# Substitutions in a nanobody designed against a bacterial methyltransferase domain protein

The target is a bacterial methylated-DNA-[protein]-cysteine S-methyltransferase DNA binding domain-containing protein.

Target sequence: MASVSDDDVERVRELVAAIPVGRVTTYGDLAAAAGLSSPRIVGWIMRTDSADLPWHRVISASGRPAAHLADRQLERLRAEGVAVHAGRVALRAHRWAP

Starting nanobody (VHH), numbered sequentially rather than by an antibody scheme: EVQLLESGGGEVQPGGSLRLSCAASGFPLSKALMSWYRQAPGKQREWVSIILRSGMINYAESVKGRFTISRDNAKNTLYLQMSSLRAEDTAVYYCARTVLRRRRSRSPKLEEYWGQGTLVTVKP

In silico complex, binder last:
Amino acid sequence: MASVSDDDVERVRELVAAIPVGRVTTYGDLAAAAGLSSPRIVGWIMRTDSADLPWHRVISASGRPAAHLADRQLERLRAEGVAVHAGRVALRAHRWAP
Amino acid sequence: EVQLLESGGGEVQPGGSLRLSCAASGFPLSKALMSWYRQAPGKQREWVSIILRSGMINYAESVKGRFTISRDNAKNTLYLQMSSLRAEDTAVYYCARTVLRRRRSRSPKLEEYWGQGTLVTVKP
Repeated sequence: MASVSDDDVERVRELVAAIPVGRVTTYGDLAAAAGLSSPRIVGWIMRTDSADLPWHRVISASGRPAAHLADRQLERLRAEGVAVHAGRVALRAHRWAP
Repeated sequence: EVQLLESGGGEVQPGGSLRLSCAASGFPLSKALMSWYRQAPGKQREWVSIILRSGMINYAESVKGRFTISRDNAKNTLYLQMSSLRAEDTAVYYCARTVLRRRRSRSPKLEEYWGQGTLVTVKP
């Protein structure tokens, strides 16, 4: 993983904090908004620096959650009114791109 | 102590305009992540607009081109200029502050502060 600056981390953190209730954003959407070259950089930041953020609102472009977190993430999204079908989030209806 | 006080709501005819104000105290608005939300009767609170600490702005699709968020740092006041109002814009409008701490904060979740709301009614 290439070096990630503190400024990059704080920018991604602010973008995640900005995702409204009932909306979801993809790793690619965050990378583009933060000026980062790859969604994988956002994924790394989310793994290390997102415990205090609405991390459940960040999802892959396929709409599938991470395997072991799937139940918890989908439960939180359903509580916010996000449509979930067959383990996938209805991105078209709920997408927020910063 | 942090306080947010919305004002400027009222009745307006379709196509009309209103400007909502959110007077902030206890923190500098220039360094805050600020949002407008609204809640129509019987519906969940929905996001309207946000202004980031950097000044980046975004709007809900339903209000783009009709609403403008702004802030006046000297008056420590957040604004929502609403134009071309429609019946579906009828709601109680809230301003909100999200407290984003630096990375590695020990806080378990974001802190949010909300005003009491101001009612906007668009007459049929």

Every structure and binding outcome described here is a computational prediction, not a measurement.

(1) K109->P, in the binder's CDR3, is evaluated for its effect on binding, and the prediction is strongly unfavorable. K109 only grazes target D52, yet the mutant cannot be placed on the target with confidence. So marginal a contact is unlikely to explain this; proline may instead restrict the backbone beside binder L110, which hydrogen-bonds to the D52 backbone. The starting sequence remains the working design.

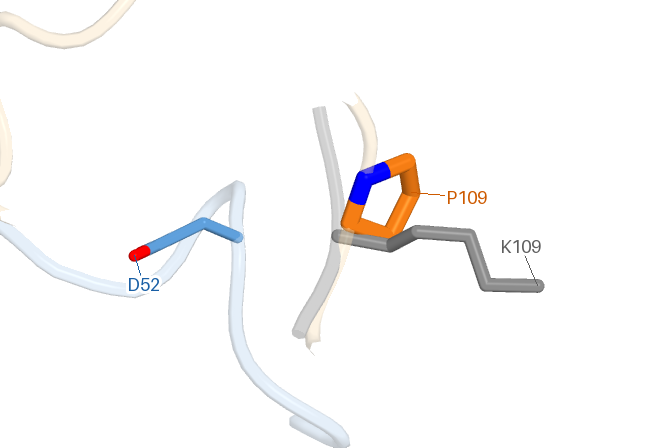
K109->P near target D52, with the old side chain in gray, the new one in orange and the target in blue. Only one of the repeated predictions is pictured each time, with dashes for its possible hydrogen bonds; only those that persist from model to model count as bonds in the text.

(2) R53->K/P108->L leaves the nanobody an about equally good binder in the prediction. In CDR2, K53 keeps the packing and backbone hydrogen bond with target E14 but not arginine's salt bridge, which suggests that the bridge is dispensable. In CDR3, L108 brushes target A51 and D52 as the proline does. Neither substitution is kept.

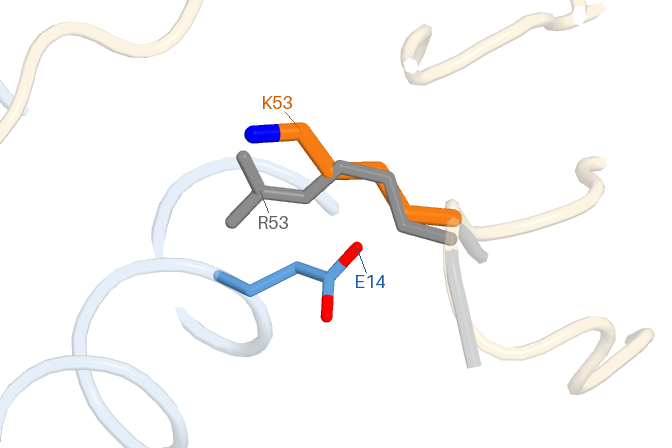
R53->K beside target E14.

(3) With L33->W/S105->I, predicted binding deteriorates sharply versus the working design. L33 in CDR1 rests against A17 on a target helix, whereas S105 in CDR3 hardly reaches target D52. The mutant has no reliable pose and is discarded. Tryptophan may be too bulky to fit against the helix, but the effects of the substitutions cannot be separated.

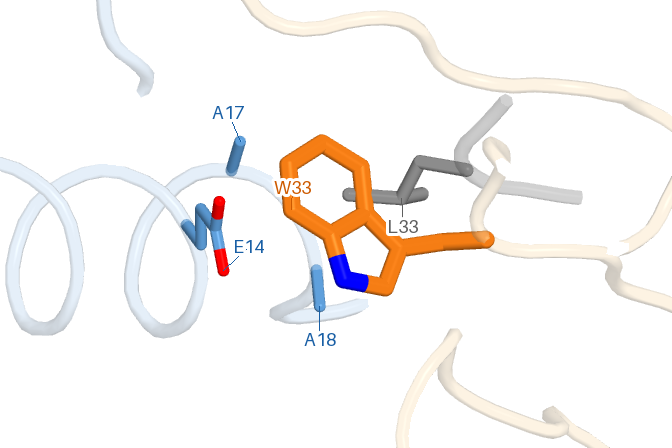
L33->W with target E14, A17 and A18.

(4) As a variant of the working design, L52->P is predicted to be a far weaker binder. L52 in CDR2 lies against target E14 and A18, and with proline no dependable complex is obtained. Proline shortens the nonpolar side chain and may also distort the backbone through which binder R53 bonds to E14. Leucine stays.

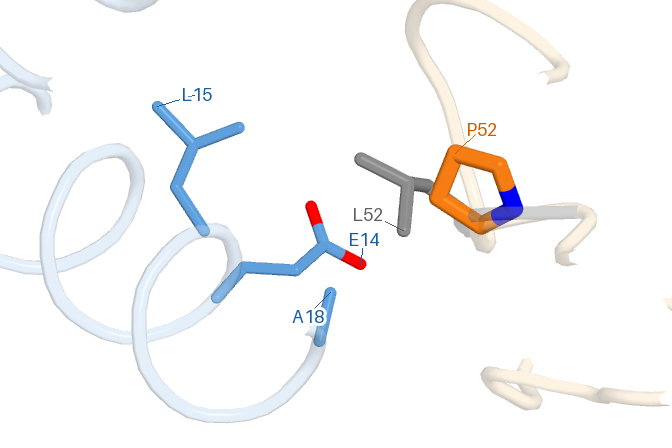
L52->P, superposed on the earlier design's pose, with target E14, L15 and A18.

(5) R103->W, in CDR3, receives a strongly unfavorable call for predicted binding. R103 forms salt bridges with target D6 and D49 and a backbone hydrogen bond to E10. Tryptophan covers the same patch, including V9 and R13, but makes none of these polar interactions, and binder L110 loses its backbone bond to target D52. Packing apparently cannot replace a positive charge among these acidic residues, and arginine is retained.

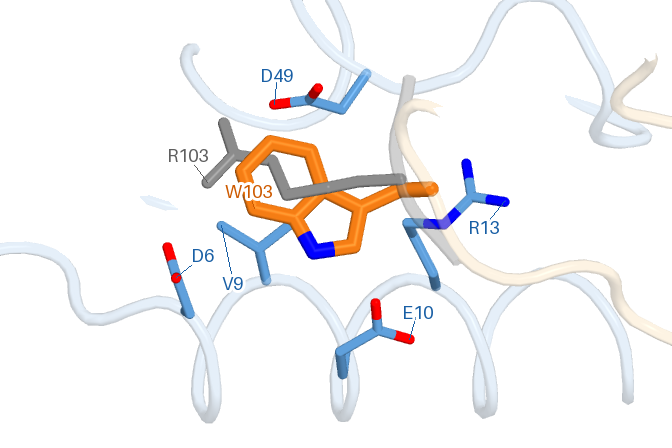
R103->W with target D6, V9, E10, R13 and D49.

(6) N58->A leaves modelled binding about as strong as before. This CDR2 position gives up a hydrogen bond to the backbone of target A97 and instead sets a methyl group against W96. The small nonpolar contact may offset the lost bond, or both may contribute little. The working design is unchanged.

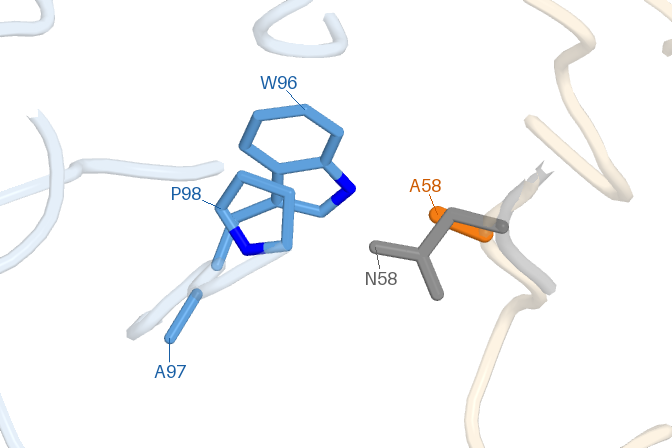
N58->A with target W96, A97 and P98.

(7) With R53->D, computed binding falls far below that of the working design. The CDR2 arginine lies along target E14, held by a salt bridge and a backbone hydrogen bond, while the aspartate mutant finds no well-defined placement. Since lysine is tolerated in mutant 2, likely causes are repulsion between the carboxylates and loss of a long side chain's packing. The substitution is dropped.

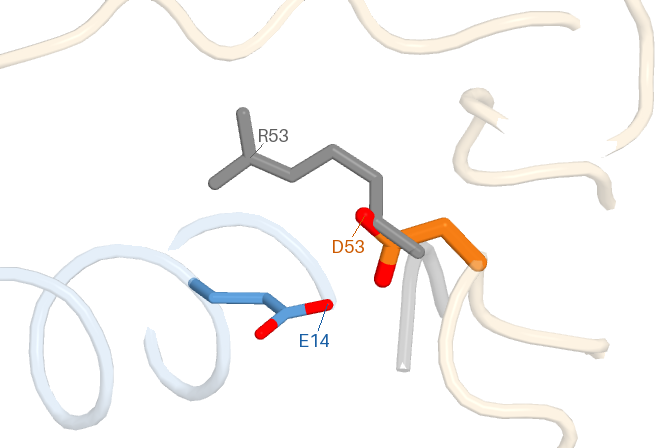
R53->D beside target E14.

(8) As a variant of the working design, N58->Y is predicted to be a stronger binder. The hydrogen bond to the target A97 backbone gives way to packing against W96 and P98, and binder framework residue Y37 gains contact with target V21. An aromatic ring plausibly suits the tryptophan and proline rings of this loop, covering more surface than alanine can. N58->Y enters the working design.

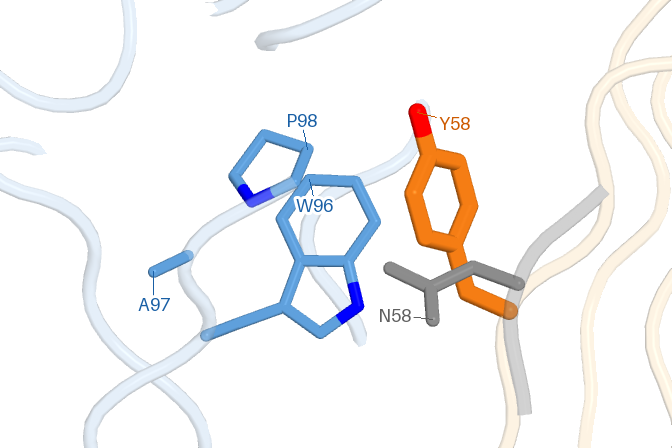
N58->Y with target W96, A97 and P98.

(9) R104->T/K109->A is evaluated next, and the predicted effect on binding is unfavorable. In CDR3, T104 loses arginine's slight contact with target D49, A109 still skims D52, and binder L110 no longer rests on target L53. Removing positive charge near these aspartates may weaken longer-range attraction, although neither substitution can be singled out. The pair is not kept.

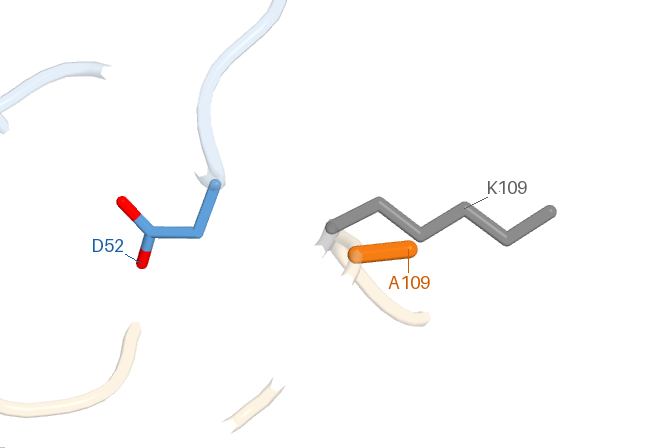
K109->A near target D52.

(10) L100->A leaves the nanobody a weaker binder in the model. L100 in CDR3 sits against target R13, E14 and A17, whereas alanine makes only glancing contact with A17, D52 and L53. Binder P108 gains packing against target A51, but binder R103 loses its interactions with target D6, V9 and E10. A larger side chain seems necessary to seat the loop on the helix, and alanine is not adopted.

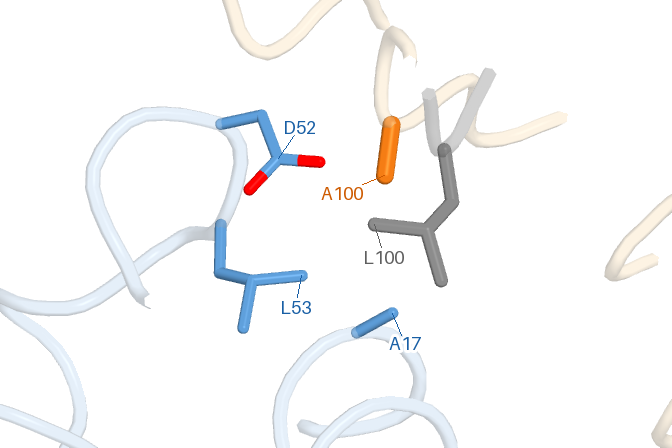
L100->A with target A17, D52 and L53, the old binder superposed on the new pose.

(11) With L100->I, predicted binding deteriorates versus the working design. Isoleucine keeps contact with target E14 and A17 but not R13, and the binder shifts. Its M56 now meets target R11, and its Y58 meets target L15 and the A33 backbone, while its L33 leaves target A17 and its Y37 leaves V21. Branching nearer the backbone may fit poorly in this version of the loop. The mutant is set aside.

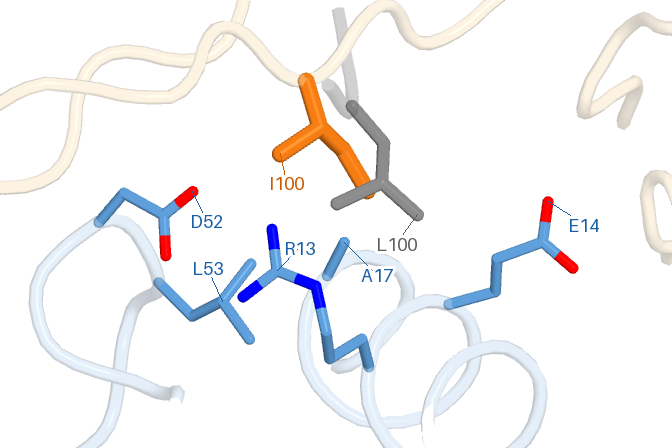
L100->I with target R13, E14, A17, D52 and L53.

(12) As a variant of the working design, R103->F/S107->M is expected to bind far more weakly. In CDR3, F103 contacts target D6, V9, E10 and D49 and keeps the backbone bond to E10, but cannot form salt bridges. M107 loses serine's faint contact with target D52. The missing charge is a plausible cause, in line with mutant 5, though methionine may contribute. Neither is retained.

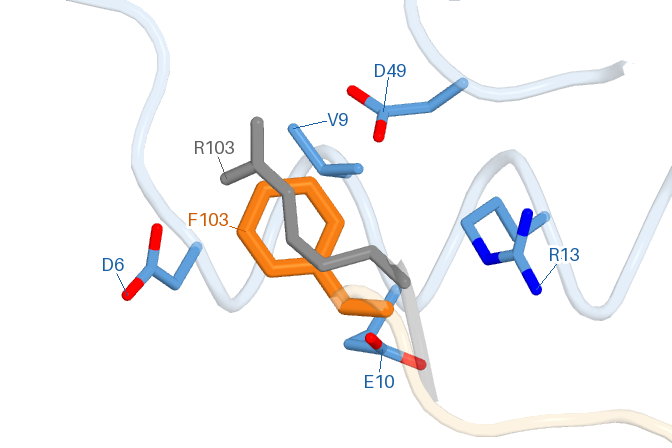
R103->F with target D6, V9, E10, R13 and D49.

(13) For R103->Y, the call on predicted binding is unfavorable. Tyrosine spreads over target D6, V9, E10, R13 and D49 and preserves the backbone bond to E10, but the salt bridges disappear. The penalty is smaller than with tryptophan, yet every aromatic mutant at this position falls behind, which points to a preference for charge. R103 stays.

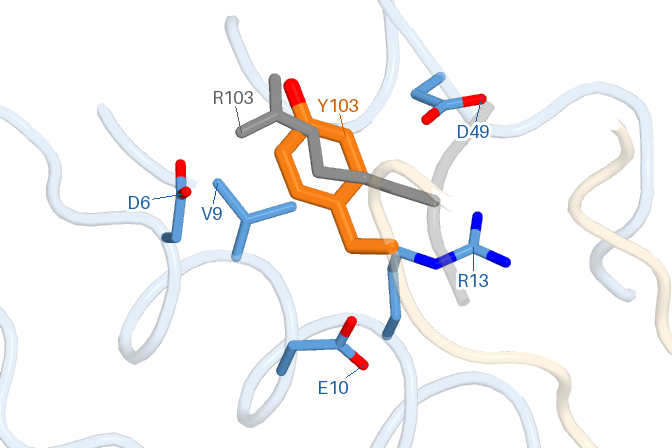
R103->Y with target D6, V9, E10, R13 and D49.

(14) L100->I/K109->N yields a weaker predicted binder. N109 stays at the edge of target D52, as lysine does, while I100 loses target R13 and the pose moves. Binder L33 and Y37 detach from target A17 and V21; binder W47 gains target P98, and Y58 gains target L15 and the A33 backbone. The resemblance to mutant 11 suggests that asparagine changes little. The working design stands.

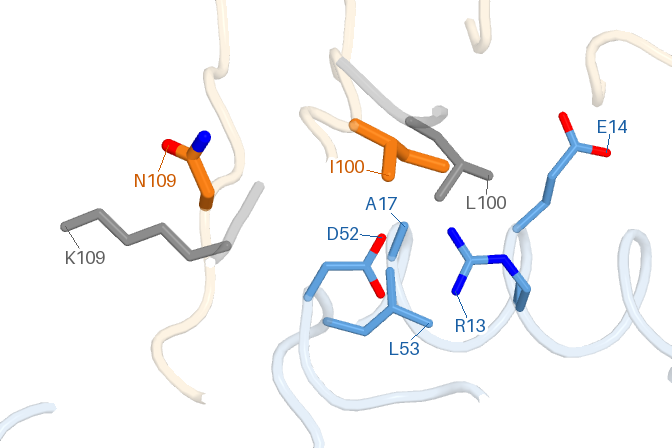
L100->I/K109->N with target R13, E14, A17, D52 and L53.

(15) With I57->T, modelled binding holds about steady. Neither side chain at this CDR2 position engages the target consistently. Binder Y37 loses its hold on target V21, and binder W47 its contact with R23, so the contacts do not readily explain the neutral result. The substitution is not carried forward.

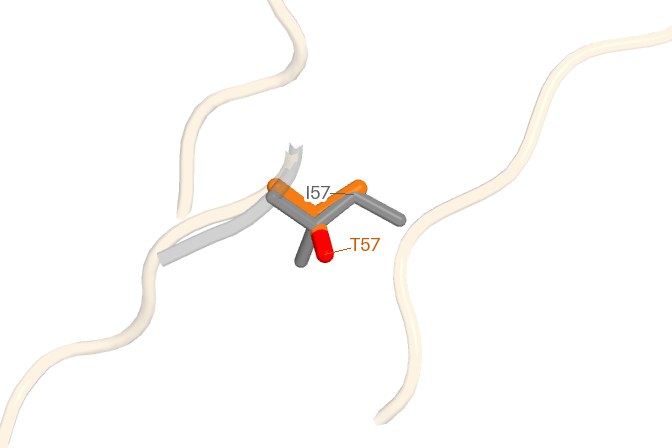
I57->T, with no target residue near enough to be drawn.

(16) As a variant of the working design, L100->I/R102->S is predicted to be a stronger binder. Here I100 keeps leucine's contacts with target R13, E14 and A17. In the same loop, R102 lightly touches target E10 and R13, whereas serine has no lasting contact; binder R103 loses its packing on target V9 and its backbone bond to E10. Because L100->I alone is unfavorable, R102->S makes the difference in this background, though it is untested by itself. The contacts do not explain the gain, but removing a positive charge near target R13 may help the loop settle. Both substitutions enter the working design.

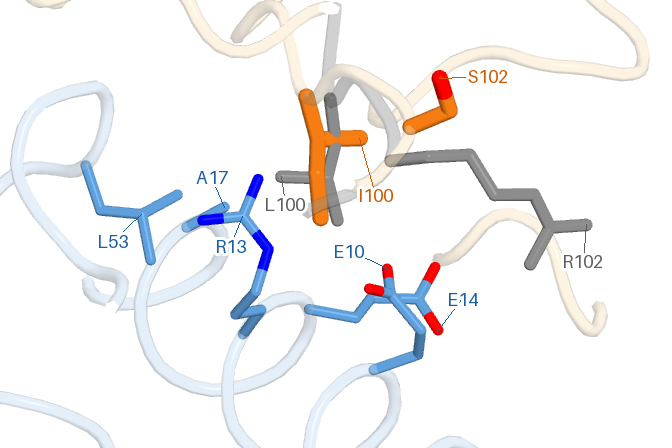
L100->I/R102->S with target E10, R13, E14, A17 and L53.

(17) E111->K/E112->W, in CDR3, is evaluated, and the predicted effect on binding is unfavorable. Position 111 has no persistent contact with either side chain. E112 forms a salt bridge with target R57, whereas tryptophan merely brushes A17 and A18. The binder shifts, gaining contacts with target E10, L15 and P98 but pulling its L33 off A17 and its Y37 off P20 and the V21 backbone. The lost bridge may be responsible, though the charge reversal at 111 cannot be excluded. Both glutamates stay.

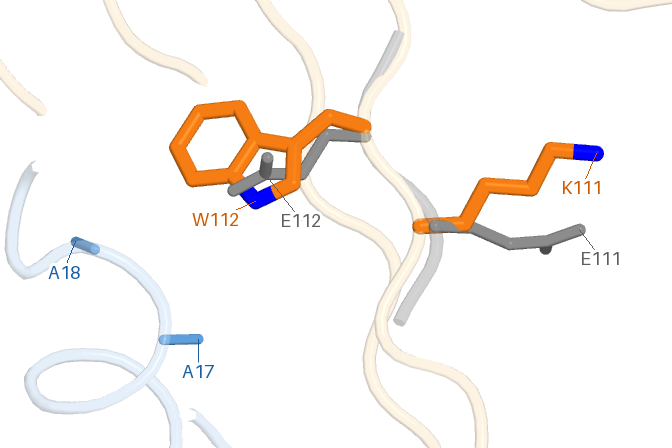
E111->K/E112->W with target A17 and A18, the old binder superposed on the new pose.

(18) R106->P/S107->E leaves the nanobody a weaker binder by prediction. R106 in CDR3 forms salt bridges with target E10 and D49 and lies against R13 despite their like charges, while S107 grazes A51 and D52. Neither replacement holds a contact. Binder R103 gains packing on target V9 and R13, but binder T98 loses A17 and I100 loses R13. Lost charge pairing is a likely cause, although a stiffer backbone or the added acid could also matter. The pair is not kept.

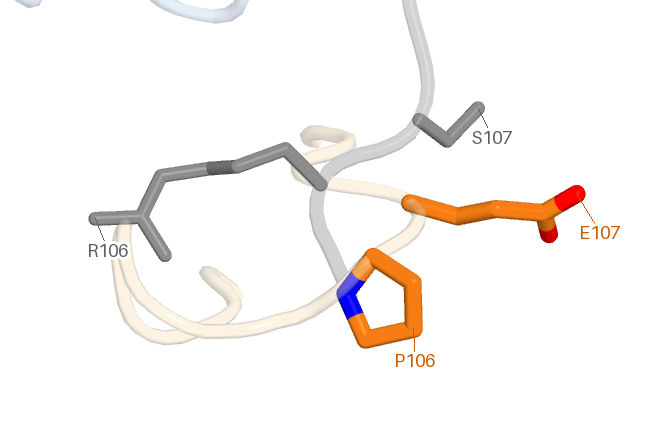
R106->P/S107->E, the old binder superposed on the new pose, with no target residue near enough to be drawn.

The best design overall carries N58->Y/L100->I/R102->S. It is predicted to bind far better than the starting nanobody, and its interface is modelled with confidence.

Final sequence: EVQLLESGGGEVQPGGSLRLSCAASGFPLSKALMSWYRQAPGKQREWVSIILRSGMIYYAESVKGRFTISRDNAKNTLYLQMSSLRAEDTAVYYCARTVIRSRRSRSPKLEEYWGQGTLVTVKP

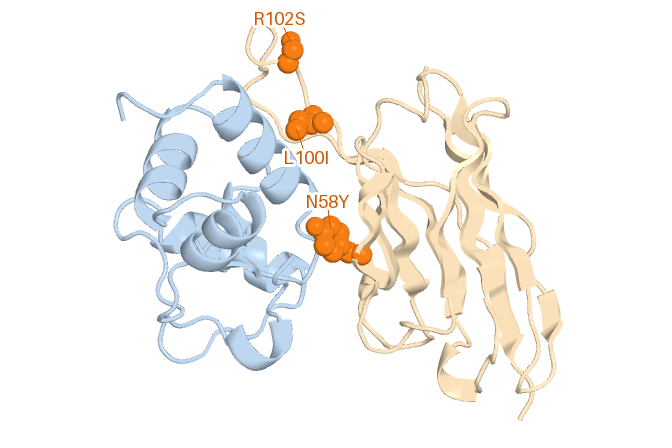
The whole final complex, with the target in pale blue, the binder in pale orange and the side chains that differ from the start as orange spheres.

Against this target, the predictions favor medium-sized aliphatic side chains on the helix bearing R13, E14, A17 and A18. Binder L33, I50, L52 and I100 supply them, supported by T98 and by backbone hydrogen bonds from R53 and R101. At binder position 100, isoleucine is favored over leucine only when accompanied by S102. The target's loops take aromatic partners: binder Y58 lies on W96 and P98, and framework Y37, W47 and W114 together cover target P20, V21, R23 and W96.

Around this packing, the predictions favor complementary charges. Binder R103 and R106 serve the acidic patch of target D6, E10 and D49, a long basic residue at binder position 53 faces target E14, and binder E112 pairs with target R57. Single substitutions argue against aromatics at binder position 103, aspartate at 53, alanine at 100 and proline at 52 or 109. Paired substitutions suggest, less firmly, avoiding a bulky residue at 33, the loss of charge at 106 or 112, and the joint removal of R104 and K109.